Minibinder design against a Coriobacteriales sigma-70 region 4 protein

The binder covers a mostly helical surface of an RNA polymerase sigma-70 region 4 domain-containing protein from Coriobacteriales, where nonpolar side chains lie beside polar groups and several arginines. All structures and binding effects described here are computed, not measured.

Target sequence: MSDGFLGATDARAWWSTVRAASRDLARMERAVGRMRAREGLRGAPVSGTGRSSGPRDANRATDARMDYEAACAPAMESARSLLGTADRLLWGDAGGGVAELLGATAASVVRLRHVDALPWSDVARSLSLSPSTCRQMEGVAMDLMDALGPGRVLDGNGCATEPMDI

Starting binder, 89 residues: HSLEEEAQALRNREARRQIIRQLRKLVRALAAVDKEQEEKEEDEDEDDDDPDDPDDPDDPDDPDNPKQRQILQRLRKQARRLVKLVAKE

Folding the sequences together gives this model.
Amino acid sequence: MSDGFLGATDARAWWSTVRAASRDLARMERAVGRMRAREGLRGAPVSGTGRSSGPRDANRATDARMDYEAACAPAMESARSLLGTADRLLWGDAGGGVAELLGATAASVVRLRHVDALPWSDVARSLSLSPSTCRQMEGVAMDLMDALGPGRVLDGNGCATEPMDI
Amino acid sequence: HSLEEEAQALRNREARRQIIRQLRKLVRALAAVDKEQEEKEEDEDEDDDDPDDPDDPDDPDDPDNPKQRQILQRLRKQARRLVKLVAKE
Repeated sequence: MSDGFLGATDARAWWSTVRAASRDLARMERAVGRMRAREGLRGAPVSGTGRSSGPRDANRATDARMDYEAACAPAMESARSLLGTADRLLWGDAGGGVAELLGATAASVVRLRHVDALPWSDVARSLSLSPSTCRQMEGVAMDLMDALGPGRVLDGNGCATEPMDI
Repeated sequence: HSLEEEAQALRNREARRQIIRQLRKLVRALAAVDKEQEEKEEDEDEDDDDPDDPDDPDDPDDPDNPKQRQILQRLRKQARRLVKLVAKE
């Protein structure tokens, strides 16, 4: 009796929300970075100018950045939480994850596609694979996640890793 | 809490480990066949750089290479075996 995957219809749908959240987070972080850069330029002392661009303008830039951060804080925290869950699904948390079940290459395909939000051509180039093979690996990972459910993927199905350096 | 039940649990864990080893081996084999084919087709100048375009689909294509098809079939078979084994637990 599966209710989908972490609140989405299936694993692929859930990973699509991860990709969207990663892009939104990056956009918000860039906006904050641009505001901080403008704060630095306007923060330079301009004493005795009598112009509206003096210390009051520096305070306005800081106030604007702080207002933006406060307005975005819930969305940014939600995105960071979602990305944290994605990371645990891929690499586990003391065992488990897609990397344990299918190996690091398959986990890297999913990471590059959905966490790094890359187009398939860039995913393929990063791994020295064809885009078709990357999509095939990703499809196997999605099918396995749907069939096992997130809990068993996170817990590693009770399979201890067999480190290569035993 | 019988010795028979403990022995069955051990057998189930070992079977699961063997299936996971096979999954990893098959994924590595898929990458190896793809790299071999990529080297033969490296001189093609195909540029599919439509990021985030609806035409950049996630659905896997059926591979043209019969060896890749065979590996994918074995991957799906092992994945189904893992799911069946875990569902019994």

The binder has two helices joined by a long acidic loop. Helix 1 runs past target Leu101, Leu102, Met137 and Thr133, helix 2 follows target Gln136, Leu144 and Leu148, and the loop reaches the arginines. Each step mutates the parent sequence, meaning the best binder so far, and is compared with it.

1. Q68S+L72W+V83L has a strongly negative predicted effect. In the parent's helix 2, Gln68 hydrogen-bonds to target Thr133, Leu72 rests on target Gln136 and Val83 on target Ala147. The variant cannot be placed reliably. Serine may be too short for the bond, or the larger side chains may crowd the surface, but these effects cannot be separated.

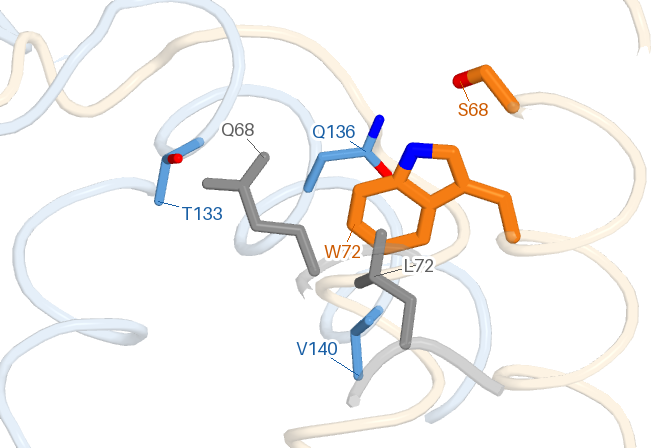
L72W and Q68S, overlaid on the parent's pose near target Thr133, Gln136 and Val140, with old side chains gray, new ones orange and target residues blue. In every panel, a dashed line is a polar contact in that particular model; the description keeps to bonds found in a majority of the models.

2. D52A sharply reduces predicted binding. Asp52, in the binder's loop, forms salt bridges with target Arg19 and Arg23, which alanine cannot do. No dependable binding mode remains, suggesting that this charge helps anchor the starting design.

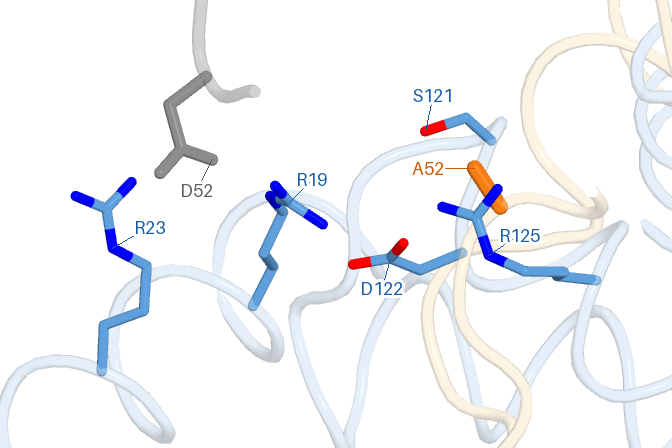
D52A, overlaid on the parent's pose near target Arg19 and Arg23.

3. D56W is predicted to be very harmful. The loop's Asp56 pairs with target Arg113 and hydrogen-bonds to the backbone of target Trp120. Tryptophan replaces a small anion with a large neutral ring, probably a poor trade beside arginine, and the binder's position becomes uncertain.

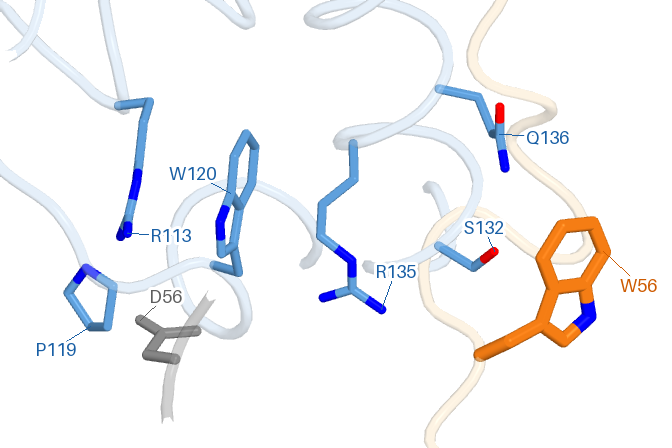
D56W, overlaid on the parent's pose near target Arg113 and Trp120.

4. With D34M+P51F+P63S, predicted affinity falls steeply. Asp34 in helix 1 hydrogen-bonds to target Ser130 and Thr133, whereas methionine only leans on target Ser132, Thr133 and Gln136. In the loop, Phe51 grazes target Pro119 and Ser63 gives up a faint contact. The binder moves, and its Asp56 loses target Arg113. The missing hydrogen bonds are a plausible cause, though D34M is not tested alone.

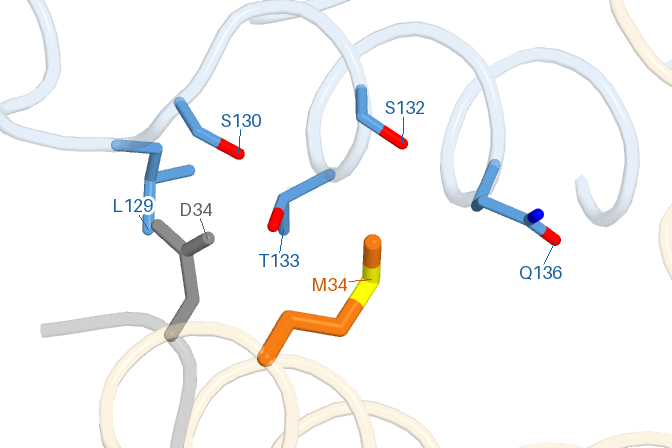
D34M with target Ser130, Ser132, Thr133 and Gln136.

5. L75T underperforms badly in silico, leaving no trustworthy placement. Leu75 in helix 2 has no consistent target contact in the parent, so contacts do not explain this. Threonine, being polar and β-branched, may destabilize the helix.

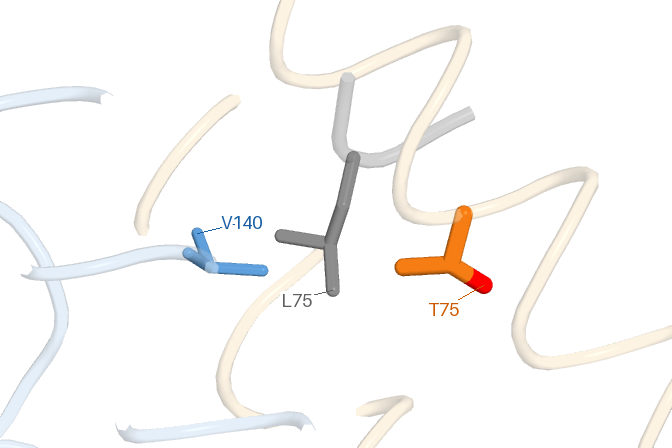
L75T, overlaid on the parent's pose near target Val140.

6. For L30I+D58E+D61E, predicted binding is greatly reduced. Leu30 in helix 1 lies against target Thr133. In the loop, Asp58 bridges to target Arg12 and Arg113, and Asp61 to target Arg135. Every charge is preserved, yet the variant finds no convincing fit, so side-chain length or branching may matter at one or more of these sites.

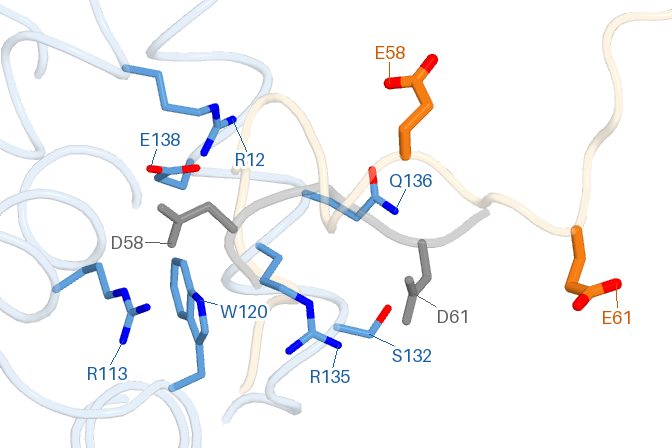
D58E and D61E, overlaid on the parent's pose near target Arg12, Arg113 and Arg135.

7. E38I+D52L+P57W is predicted to be severely harmful. Glu38 in helix 1 only brushes target Ser128, while the backbone of loop residue Pro57 hydrogen-bonds to target Trp120. The new contacts cannot be modelled with confidence. As in step 2, binder position 52 loses its charge, which may be enough to explain the result.

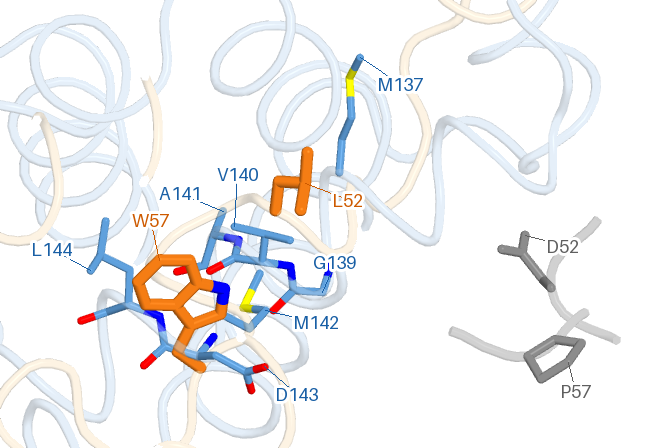
D52L and P57W, overlaid on the parent's pose, with target Met137, Val140 and Leu144.

8. R21Y+D56F+L82R lowers predicted affinity by a wide margin, and the binding mode is unresolved. Arg21 in helix 1 has no regular partner. D56F again puts a ring in place of the aspartate facing target Arg113. L82R brings a charge to a helix 2 site bordering target Leu101, Leu144 and Leu148. Either could be costly.

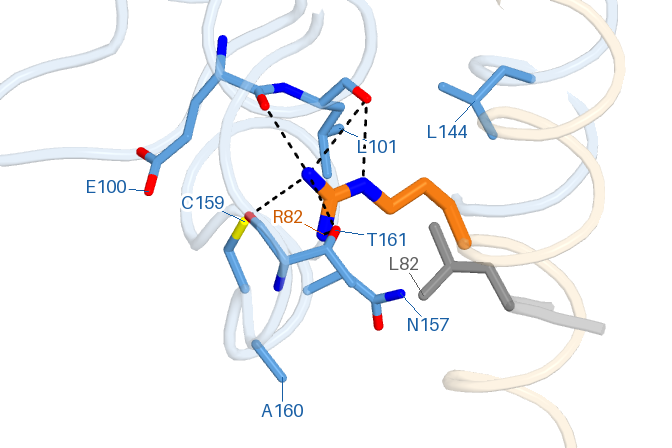
L82R with target Glu100, Leu101 and Leu144.

9. The predicted effect of R21S+D62E+L82V is negative. Val82 sits more firmly against those three target leucines than Leu82 does, Ser21 stays uninvolved, and loop residue Glu62 drops a marginal contact with target Gln136. However, the binder adopts a different orientation, so closer local contact need not mean a better interface.

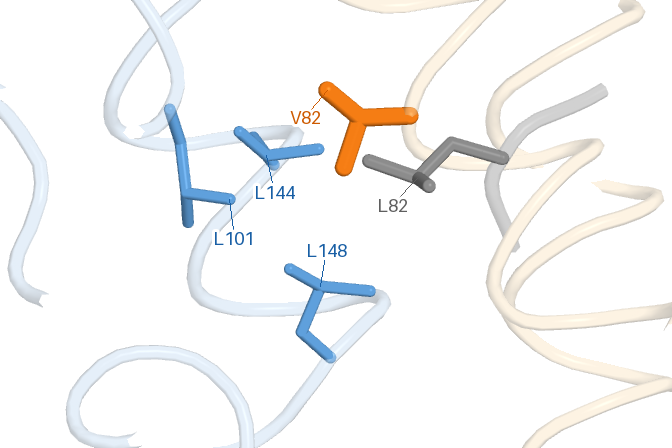
L82V with target Leu101, Leu144 and Leu148.

10. V86H outperforms the parent sequence in silico. Near the end of helix 2, Val86 touches target Leu148 and Arg152, while histidine keeps only Arg152. Elsewhere, binder Leu75 gains target Val140, and binder Arg24 and Pro51 gain hydrogen bonds to target Ala99 and Arg23, although some helix 1 and loop contacts disappear. A polar ring may suit this edge of the nonpolar patch, or the benefit may be indirect. V86H is carried forward.

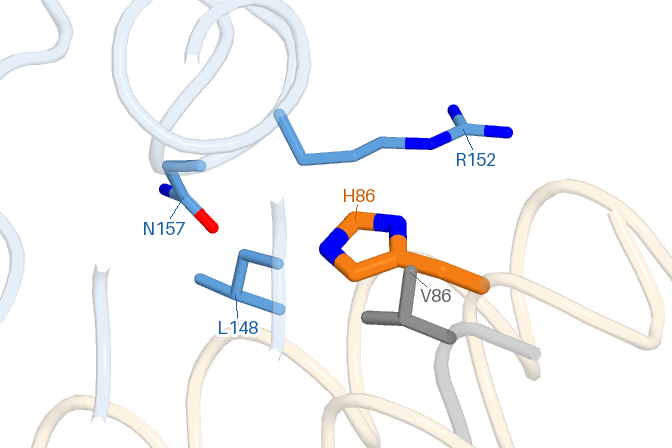
V86H with target Leu148, Arg152 and Asn157.

11. L72Y makes predicted affinity fall sharply. Leu72 in helix 2 only skims target Gln136 and Val140, and tyrosine presses against both. Binder Leu30 switches from target Met137 to Thr133, and Pro51 loses its bond to target Arg23. The ring may disturb the seating of the rest of the binder, which would also fit the tryptophan in step 1.

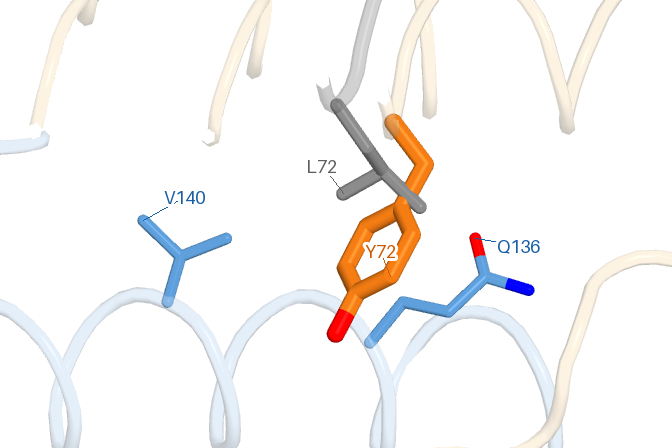
L72Y with target Gln136 and Val140.

12. L30F+D58Q+L75R is predicted to be highly harmful. The binder docks differently, with Phe30 leaving target Met137 for Thr133 and Gln136. Gln58 loses a slight contact with target Arg135, and Arg75 does not replace leucine's contact with target Val140. Together with step 5, this suggests that binder position 75 prefers a nonpolar residue.

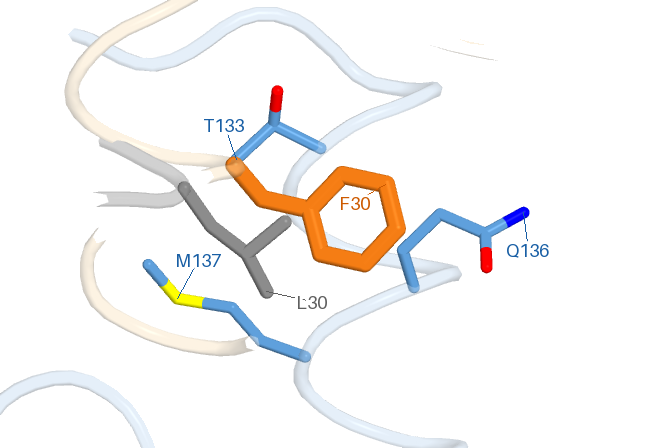
L30F with target Thr133, Gln136 and Met137.

13. With E38K+P60M+A79F, predicted binding is improved. Ala79 in helix 2 hardly reaches target Leu144, but phenylalanine spreads across target Val140, Asp143 and Leu144. Lys38 lightly touches target Ser128 and Leu129, and Met60 gives up proline's contact with target Gln136. The binder resettles, bringing its Arg16 against target Leu148 and Arg152 despite the like charge, while its Leu23 leaves target Leu102. Filling nonpolar space is an attractive explanation, but A79F is not isolated. All three mutations join the parent sequence.

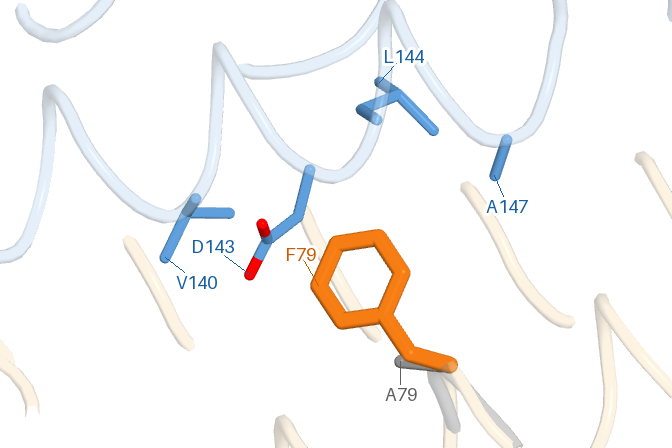
A79F with target Val140, Asp143 and Leu144, the old binder overlaid on the new pose.

14. P51N is predicted to be harmless, with binding essentially unchanged. The backbone of loop residue Pro51 now hydrogen-bonds to target Arg19. Asparagine loses that bond as the binder adjusts, so the bond seems dispensable. The parent sequence is retained.

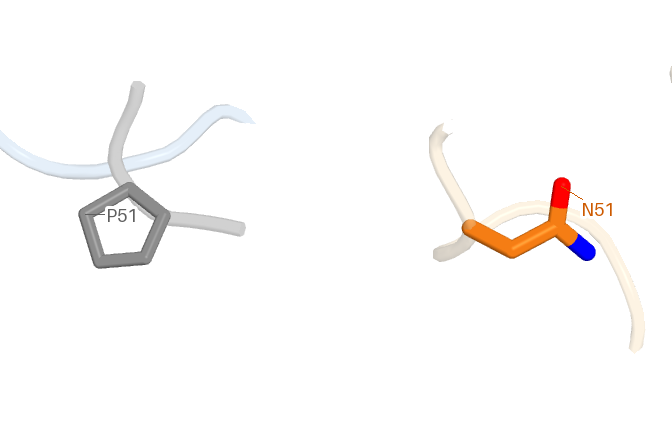
P51N, with the old binder overlaid on the new pose and no target residue near enough to draw.

15. R24Q+P54S+R76Y underperforms in silico. In helix 1, Gln24 keeps arginine's hydrogen bond to the backbone of target Glu100 and its contact with target Leu102, but loses Leu101. Ser54 in the loop has no partner. Tyr76 in helix 2 newly touches target Val140 and hydrogen-bonds to target Asp143. That gain apparently does not offset a repositioning that takes binder Arg16 away from target Leu148 and Arg152.

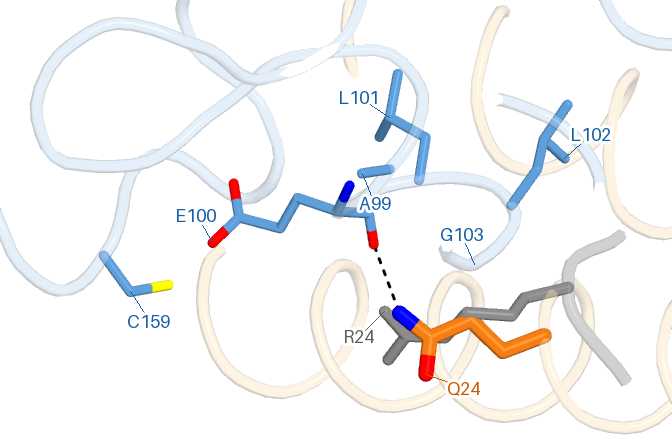
R24Q with target Glu100, Leu101 and Leu102.

16. Predicted affinity falls with R24Q+V27M+L85E. Met27 in helix 1 adds target Leu102 to valine's contacts with Met137 and Val140, and Glu85 in helix 2 remains off the interface. Gln24 and Arg16 lose the same contacts as in step 15. The shared R24Q is the likeliest cause, perhaps because arginine's longer chain helps seat helix 1, though it is never tried alone.

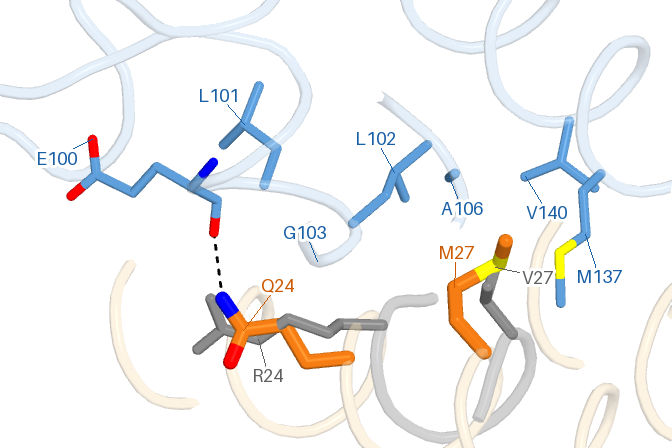
R24Q and V27M with target Glu100, Leu102, Met137 and Val140.

The best design comes from step 13 and carries E38K+P60M+A79F+V86H. Its interface is modelled with confidence, and its predicted binding is far better than that of the starting binder.

Final sequence: HSLEEEAQALRNREARRQIIRQLRKLVRALAAVDKEQKEKEEDEDEDDDDPDDPDDPDDMDDPDNPKQRQILQRLRKQFRRLVKLHAKE

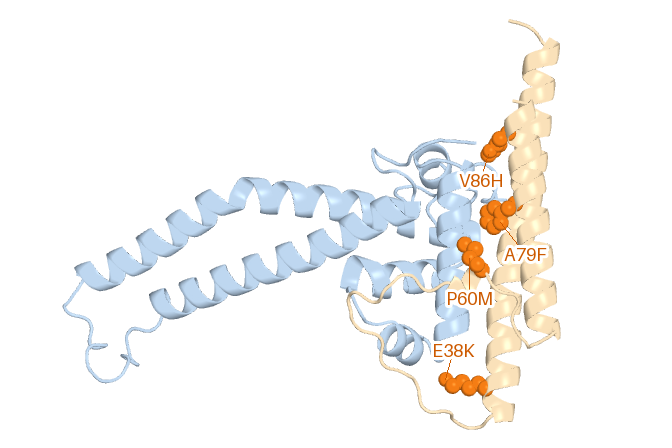
The final complex, with the target pale blue, the binder pale orange and side chains that differ from the start shown as orange spheres.

The predictions favor a nonpolar core with polar anchors around it. On binder helix 1, Ile20, Val27 and Leu30 cover target Leu101, Met137 and Val140. On helix 2, Leu75, Phe79 and Leu82 cover the target strip from Val140 to Leu148, which has room for an aromatic ring at binder position 79.

Around that core, the models favor binder Asp34 for hydrogen bonds to target Ser130 and Thr133, and the long Arg16 and Arg24 side chains beside target Leu148 and Leu101. Histidine is preferred over valine at binder position 86, where it finally bonds to the backbone of target Ala147, while binder Glu89 pairs with target Arg152. The loop appears to need acidic residues for the target's arginines, although the pairings change: in the final model, binder Asp53 holds target Arg113.

The predictions argue against removing the binder's charge at 52 or 56, placing an aromatic ring at 72, or making 75 polar, and more tentatively against shortening Arg24. An added contact is no guarantee of better predicted binding, especially when the rest of the binder moves with it.